# Substitutions in a minibinder against an IclR-type helix-turn-helix protein

A tyrosine projects from a helix of the target, an HTH iclR-type domain-containing protein from Enterobacterales, offering both a ring to pack against and a hydroxyl for hydrogen bonding. The site around it spans that helix and the neighbouring strands, and the binder is a helical protein of 74 residues. All structures here are computed, and so is every verdict on whether a substitution strengthens, weakens or maintains binding.

Target sequence: MYVTPTPAPFTSPNDSERTNLATILNTVDLRATAPRINVLHYLNTTDIPVTAEMVSRCVDLPLSTAYRTLTALEVTRLAGVTFGRGDVTRWFRFTPDTPQHCPACGQSLYGEYA

Starting binder: SKELRKLLRKGRRALKKGDKKAMKEVTKILDKNFKHDKEFQILVKMFKKMPSRLNFRRIIELLKILIKDLEEQN

Modelled complex:
């Protein structure tokens, strides 16, 4: 029986993590709103690229809020985008050390999308 | 709205067929309908810069979400 990878459940950042996430957001000129902090934290802690629907469910956000938050993180290069199986947009935490393929699921993280 | 769902169906058909002319046509109409939507305009700009099937799919993903939001306000 095969098992499709599922994203890790959301765990809220503690006070120290929240402060660090807010600093990261402010460094890229984003106001550190609760949705932005929580979604960035989720991307840091999940081990696979995630859809807006997964973020909405796990972080408990309206789907439009999840999609808009992910887009803001993407434009500032805090998140990257990939199109794995199904061609549905998936986001991951983008850093200079981001590997070419996801260690957990093998999905490409460096597409041809600029 | 019924007009936005019609555009959604047209956009999904264009994706399935790889019809780039239809993708551009749908995007032009949606650009006007959502000109004040920041995230929508980001996706439209990406498609105009690189009119790929995947960049168009992102527009359709957000359109579907926004249609559901509008219908839930009723």
């Amino acid at each position: 029986m095969y098992v499709t990878p599922t994203p890790a459940p959301f765990t809220s950042p503690n006070d120290s993590e929240r402060t660090n996430l807010a600093t990261i957001l402010n460094t890229v000129d984003l106001r550190a709103t609760a949705p932005r902090i929580n979604v960035l934290h989720y991307l840091n802690t999940t081990d696979i690229p995630v859809t807006a629907e997964m973020v909405s469910r796990c972080v408990d956000l309206p789907l439009s809020t999840a999609y808009r938050t992910l887009t803001a993180l993407e434009v500032t290069r805090l998140a990257g985008v990939t199109f794995g199986r199904g061609d549905v947009t998936r986001w991951f935490r983008f850093t200079p050390d981001t590997p070419q393929h996801c260690p957990a699921c093998g999905q490409s993280l460096y597409g041809e999308y600029a | 709205s019924k007009e936005l769902r019609k555009l959604l169906r047209k956009g999904r058909r264009a994706l399935k067929k790889g019809d780039k002319k239809a993708m551009k046509e749908v995007t032009k109409i949606l650009d006007k309908n959502f000109k004040h939507d920041k995230e929508f305009q980001i996706l439209v700009k990406m498609f105009k810069k690189m009119p790929s099937r995947l960049n168009f799919r992102r527009i359709i993903e957000l359109l579907k979400i926004l249609i559901k939001d509008l219908e839930e306000q009723n």

Each round modifies the best binder so far, called the working design, and is compared with it. Substitutions are always in the binder.

## Round 1: R58K + E61Q

On binder helix 4, Arg58 forms a salt bridge with target Glu74, packs against Phe83 and makes a backbone hydrogen bond with Tyr67. Binder Glu61 rests on Tyr67 and hydrogen-bonds to it and to Thr89. Can lysine and glutamine stand in for them?

Predicted affinity decreases sharply, and the variant cannot be placed reliably on the target. Lysine lacks arginine's flat guanidinium group and glutamine lacks glutamate's charge. Either difference could be responsible.

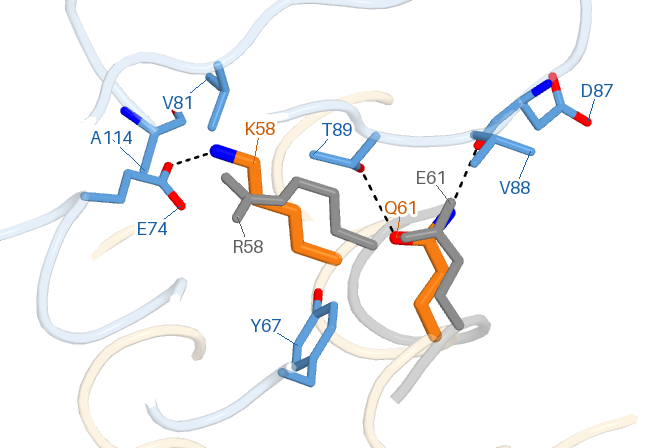
R58K + E61Q near target Tyr67, Glu74 and Thr89, with old side chains gray, new ones orange and target residues blue. Dashes in these pictures mark polar contacts in a single prediction; some don't hold up in repeat predictions, and the text doesn't count them.

## Round 2: E25K + R58L

Binder Glu25, on helix 2, has no lasting contact with the target, while Arg58 pairs with target Glu74. What follows from reversing the first charge and replacing the second with leucine?

The result is a large predicted loss, with no dependable binding arrangement. Leucine cannot form a salt bridge, which makes it the likelier cause, though E25K is not tested separately.

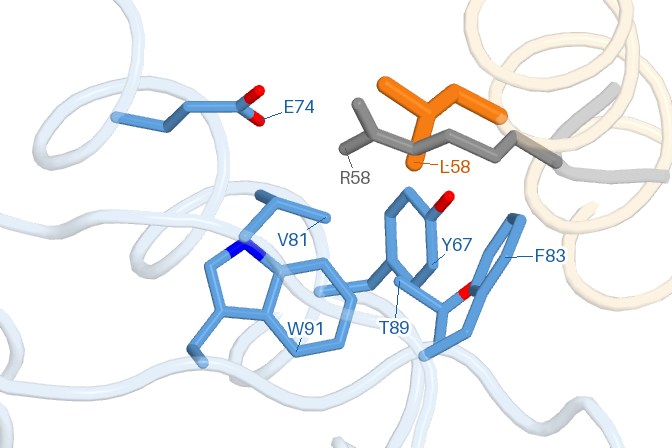
R58L with target Tyr67, Glu74 and Phe83.

## Round 3: E39W

Glu39, on binder helix 3, packs against target Arg68 and Thr71 and forms a salt bridge with the arginine. Tryptophan can also stack on arginine, so how does it compare?

This variant is a much poorer predicted binder, and its position on the target is uncertain. The bulky, neutral ring probably fails to make up for the missing charge.

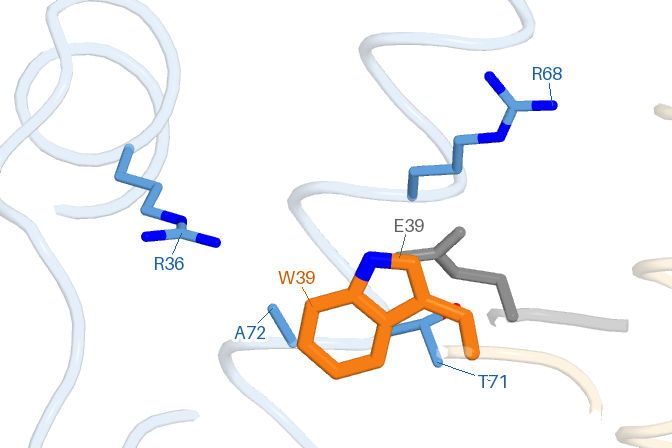
E39W with target Arg68 and Thr71.

## Round 4: D37E + E39K

Binder Asp37, in a loop, and Glu39 both form salt bridges with target Arg68. What if the first grows longer and the second turns positive?

The modelled interface deteriorates severely, leaving no convincing complex. Lysine would put a positive charge beside Arg68, a plausible source of repulsion, but the longer acid may contribute too.

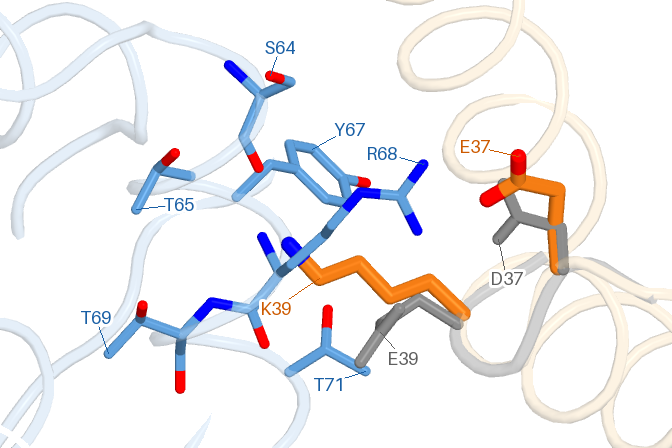
D37E + E39K, overlaid on the earlier pose, with target Tyr67, Arg68 and Thr71.

## Round 5: R58S

Binder Arg58 touches target Tyr67, Glu74 and Phe83. How does a small polar serine fare there, with nothing else changed?

Predicted affinity decreases steeply, and no reliable placement emerges. Serine retains the backbone but can supply neither the charge nor the long packing surface. This single substitution shows that the arginine side chain matters in its own right.

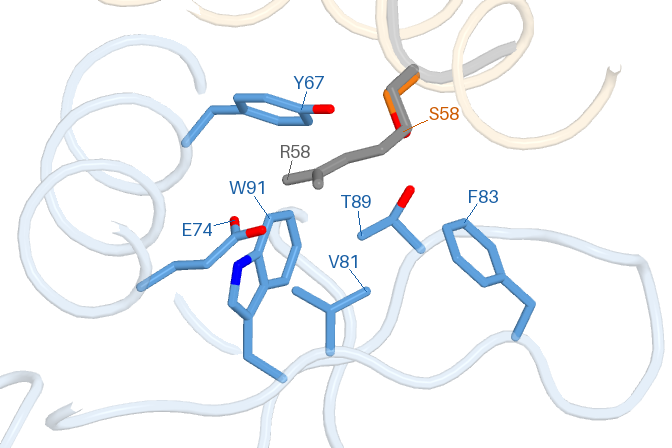
R58S, overlaid on the earlier pose, with target Tyr67, Glu74 and Phe83.

## Round 6: I42K

Ile42, on binder helix 3, lies against target Thr71 and Val75. Does lysine, with its long hydrocarbon stem, suit the same spot?

It brings a heavy predicted loss, and the binder's location becomes unclear. These target residues offer no counter-charge, so the patch seems to call for a nonpolar partner.

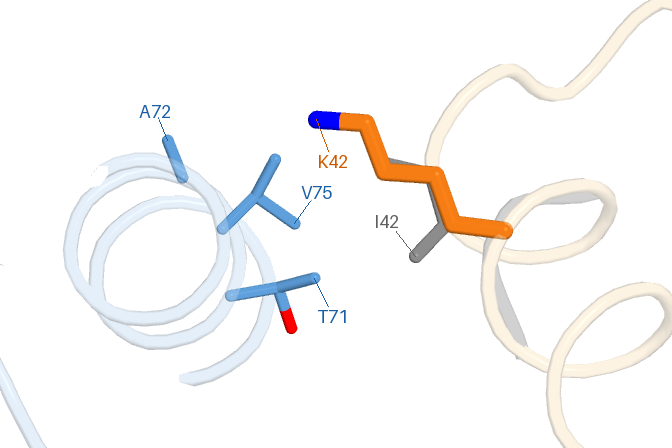
I42K, overlaid on the earlier pose, with target Thr71, Ala72 and Val75.

## Round 7: I65K

Ile65, on binder helix 4, packs against target Leu63, Ser64 and Tyr67. What does lysine do here?

The variant is a poorer predicted binder, though the drop is smaller than in the earlier rounds. Lys65 keeps those contacts, adds target Ala52 and forms a salt bridge with Glu53. Despite some gains elsewhere, binder Glu39 loses its salt bridge to Arg68 and Ile42 leaves Thr71. The new ion pair may come at the price of a poorer fit along helix 3.

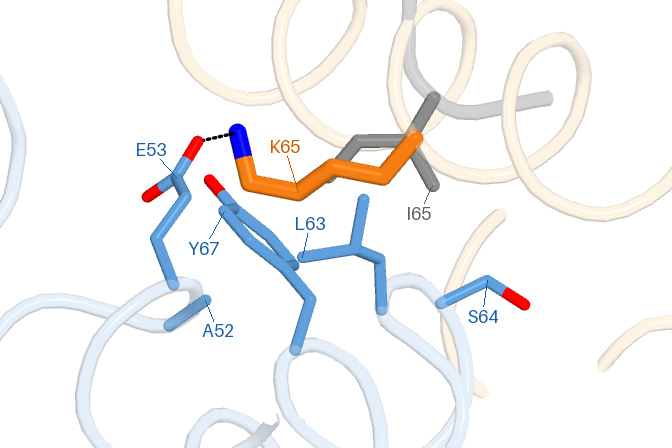
I65K with target Glu53, Leu63, Ser64 and Tyr67.

## Round 8: R58Y + I65F

Binder Arg58 and Ile65 both touch target Tyr67, and the arginine also reaches Glu74 and Phe83. How do aromatic rings perform at these positions?

The modelled interface deteriorates greatly, with no trustworthy arrangement of the chains. Losing Arg58 could be enough, as round 5 suggests, so little can be concluded about Phe65.

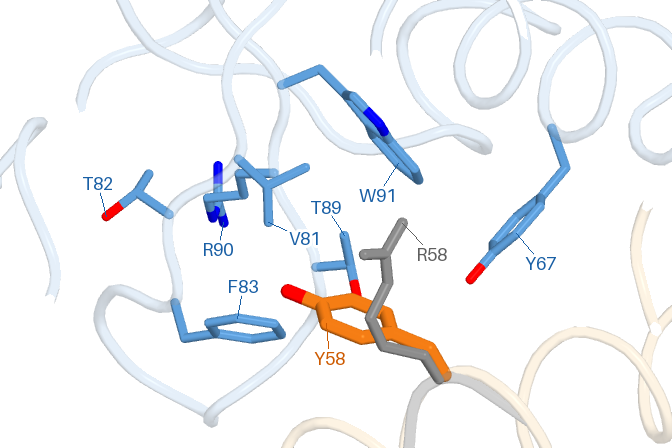
R58Y, overlaid on the earlier pose, with target Tyr67, Phe83 and Thr89.

## Round 9: L66W

Leu66, on binder helix 4, only grazes target Ser64 and Arg68. What does a much larger side chain make of this position?

Predicted affinity decreases by a wide margin. Trp66 merely brushes Arg68, while binder Arg58 gains a hydrogen bond to Tyr67 and Leu54 loses contact with Asp87. These small shifts do not explain so large a loss.

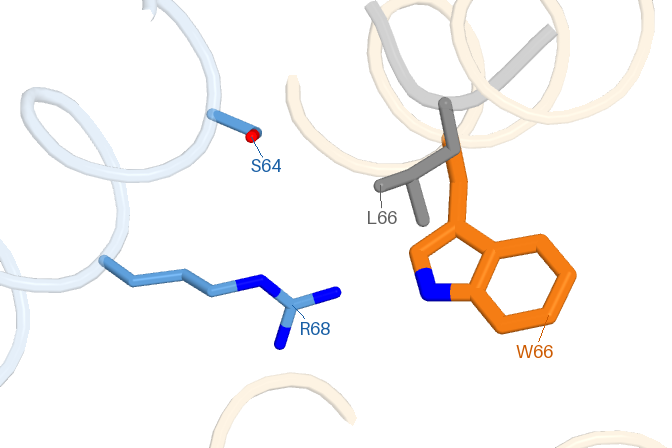
L66W with target Ser64 and Arg68.

## Round 10: E61L

Binder Glu61 packs on target Tyr67 and hydrogen-bonds to it and to both the side chain and backbone of Thr89. Is leucine's nonpolar surface a fair exchange?

The predicted loss is large, and the complex no longer takes a well-defined form. Leucine cannot make those hydrogen bonds, which probably tie the binder to the target's helix and strand at once.

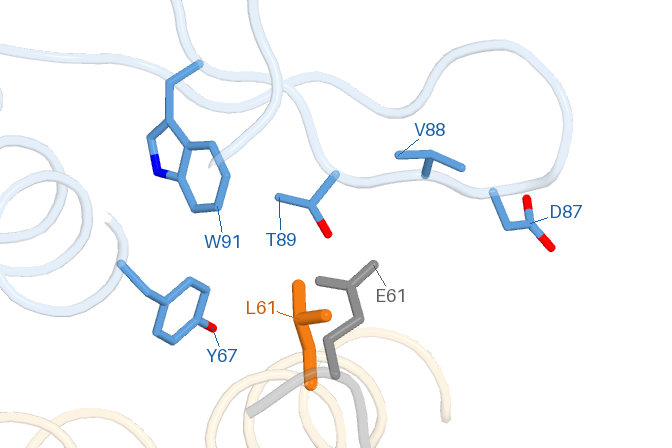
E61L with target Tyr67, Val88 and Thr89.

## Round 11: E39Q

Binder Glu39 contacts target Thr71 and pairs with Arg68. What happens when glutamine keeps its shape but removes its charge?

The variant is a far poorer predicted binder, with no credible placement. Since size hardly changes, the negative charge appears to be what position 39 needs, consistent with rounds 3 and 4.

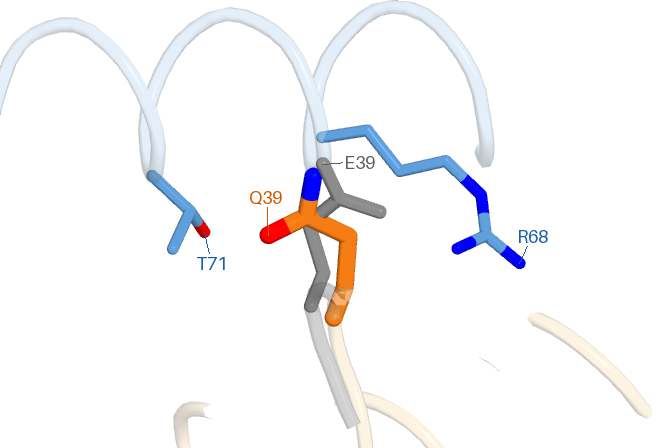
E39Q with target Arg68 and Thr71.

## Round 12: D37S

Binder Asp37 supplies the other salt bridge to target Arg68. Can serine serve in this loop while Glu39 remains?

Predicted affinity decreases greatly. Ser37 makes no persistent target contact, and the effects extend to target Tyr67, which loses its hydrogen bonds with binder Arg58 and Glu61 and its packing with Glu61. The aspartate may help position the whole binder.

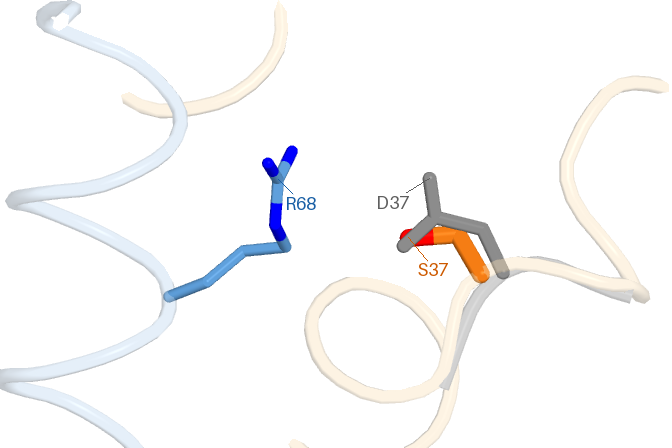
D37S with target Arg68.

## Round 13: E61F

Binder Glu61 links target Tyr67 and Thr89 through hydrogen bonds. How does phenylalanine, a possible stacking partner for the tyrosine, compare?

The modelled interface deteriorates badly. Phe61 does pack against target Tyr67 and Glu53, and binder Leu43 also reaches Tyr67, but the hydrogen bonds from position 61 are gone. As with leucine, packing seems unable to replace them.

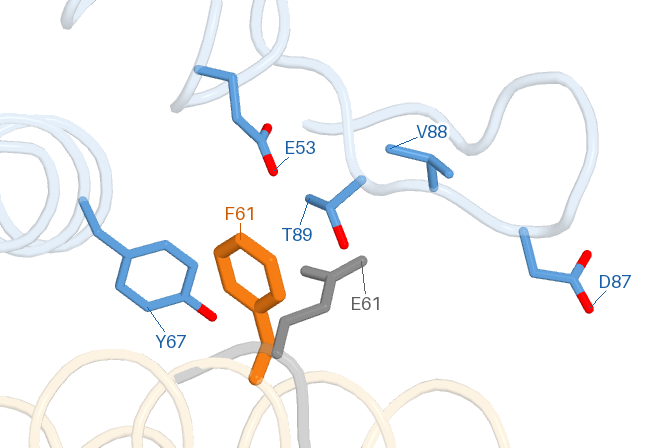
E61F with target Glu53, Tyr67 and Thr89.

## Round 14: L15F + R57L

Leu15, on binder helix 1, makes no regular target contact. Arg57, on helix 4, packs against target Asp87. What comes of putting phenylalanine at the first position and leucine at the second?

This is a predicted gain, and the variant becomes the working design. Phe15 reaches Asp87, and Leu57 packs against both Phe83 and Asp87. Binder Arg58 adds a hydrogen bond to Tyr67 and packing with Thr89, while Ile42 leaves Thr71 and Leu54 leaves Asp87. Better nonpolar coverage of the target's strands is a likely reason, but the credit cannot be divided between the substitutions.

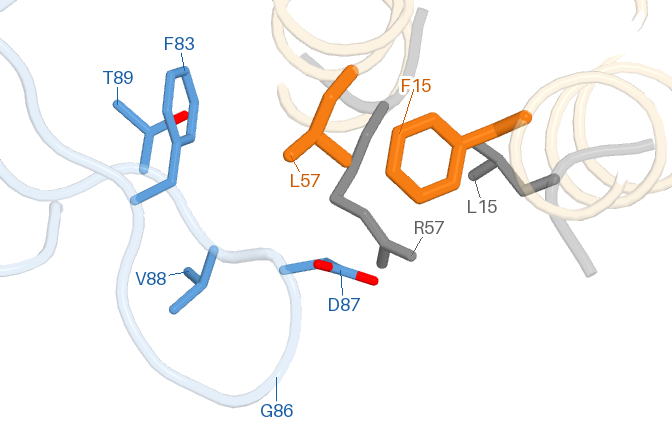
L15F + R57L with target Phe83, Asp87 and Val88.

## Round 15: M50L

Met50, in a binder loop, makes only glancing contact with target Tyr113. Does leucine alter the picture?

Predicted affinity is essentially unchanged, and the working design keeps methionine. Leu50 has no sustained target contact, so the original touch probably contributes little. Binder Lys38 no longer sits close to the like-charged target Arg36, with no evident net benefit.

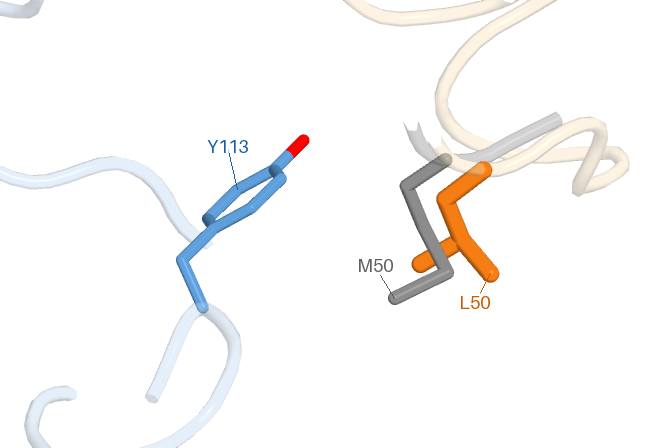
M50L with target Tyr113.

## Round 16: L30V + L54K

Binder Leu30, on helix 2, has no consistent target contact, and Leu54, on helix 4, packs against target Phe83. How does the design respond to valine and lysine, respectively?

The modelled interface holds about level, and neither substitution is carried forward. Val30 stays out of contact, while Lys54 still packs on Phe83, presumably through its hydrocarbon stem. Binder Leu57 picks up target Val88 as Arg58 loses Phe83.

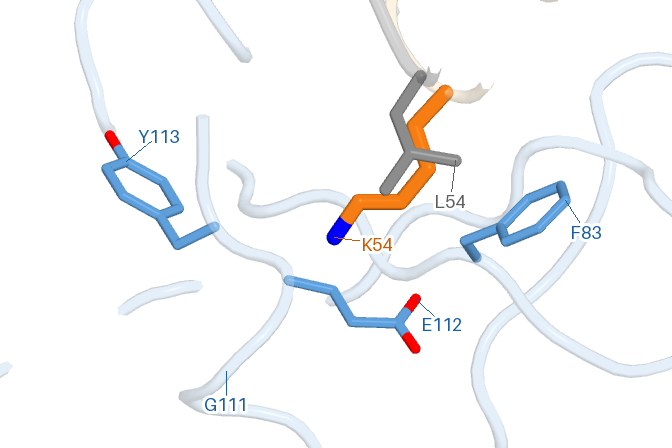
L54K with target Phe83, Glu112 and Tyr113.

## Round 17: E39D

In the starting design, binder Glu39 lies against target Thr71 as well as pairing with Arg68, and it is still in place. What if the acid is one carbon shorter?

Predicted affinity increases, and E39D joins L15F + R57L in the working design. Asp39 keeps its packing and salt bridge with Arg68 but leaves Thr71, which binder Leu43 now touches. Leu57 gains target Val88 and Thr89, and Lys38 no longer lies near target Arg36, although Arg58 gives up its Phe83 contact and a hydrogen bond to Tyr67. The shorter acid may let the binder settle more comfortably while preserving the charge.

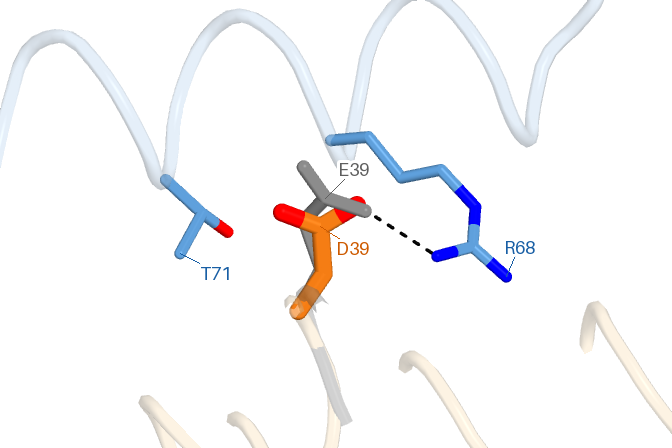
E39D with target Arg68 and Thr71.

## Round 18: L54K

In the working design, binder Leu54 now packs against target Val81 and Phe83. What does lysine do on its own in this setting?

The variant is about as good a predicted binder, so leucine stays. Lys54 keeps Phe83 but not Val81. Binder Asp69 regains a hydrogen bond to target Ser64, while Leu43, Leu57 and Arg58 lose their packing with target Thr71, Thr89 and Tyr67, respectively. As in round 16, position 54 seems to tolerate a charge on a long side chain.

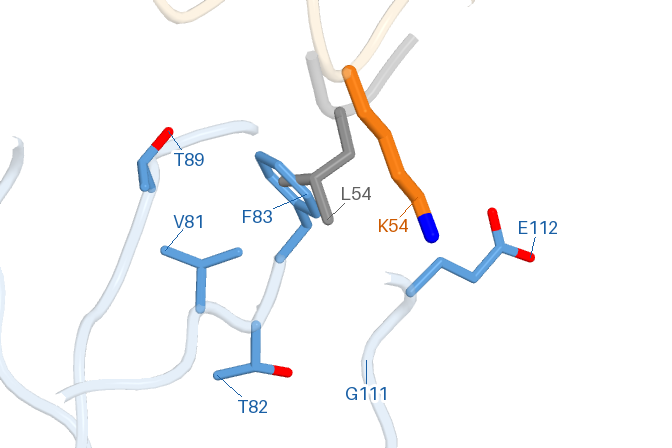
L54K with target Val81, Phe83 and Glu112.

## The best design

The best design carries L15F + E39D + R57L. It is a far better predicted binder than the start, and its interface is modelled with confidence.

Final binder: SKELRKLLRKGRRAFKKGDKKAMKEVTKILDKNFKHDKDFQILVKMFKKMPSRLNFLRIIELLKILIKDLEEQN

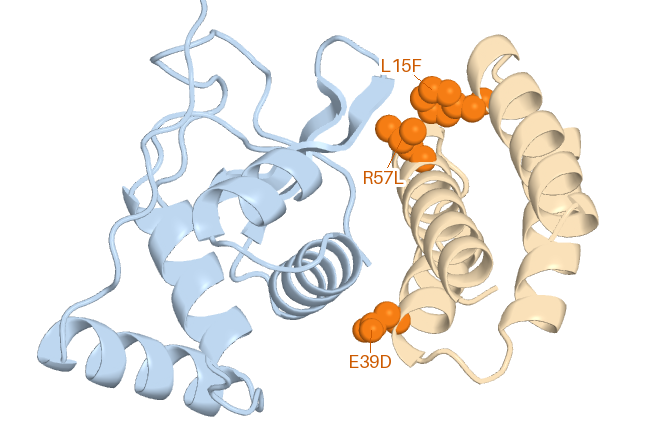
The whole final complex, with the target pale blue, the binder pale orange and side chains that differ from the start as orange spheres.

## What this target wants

The predictions favor a binder that meets target Tyr67 with both polar and nonpolar groups. Binder Glu61 hydrogen-bonds to Tyr67 and Thr89, Arg58 packs on both while pairing with Glu74, and Leu62 and Ile65 lie against the tyrosine. At target Arg68, they favor acids at binder positions 37 and 39, with aspartate preferred to glutamate at 39.

Around these polar anchors, the predictions favor hydrophobic side chains: binder Ile42 against target Val75, Leu43 against Thr71, and Phe15 and Leu57, tested only together, over Phe83 and Asp87. Binder positions 50 and 54 are more forgiving, accepting leucine and lysine respectively.

The changes to avoid, on these predictions, are removing either acid beside target Arg68, replacing binder Arg58, trading Glu61 for a hydrophobic residue, and placing lysine at 42 or 65 or tryptophan at 66.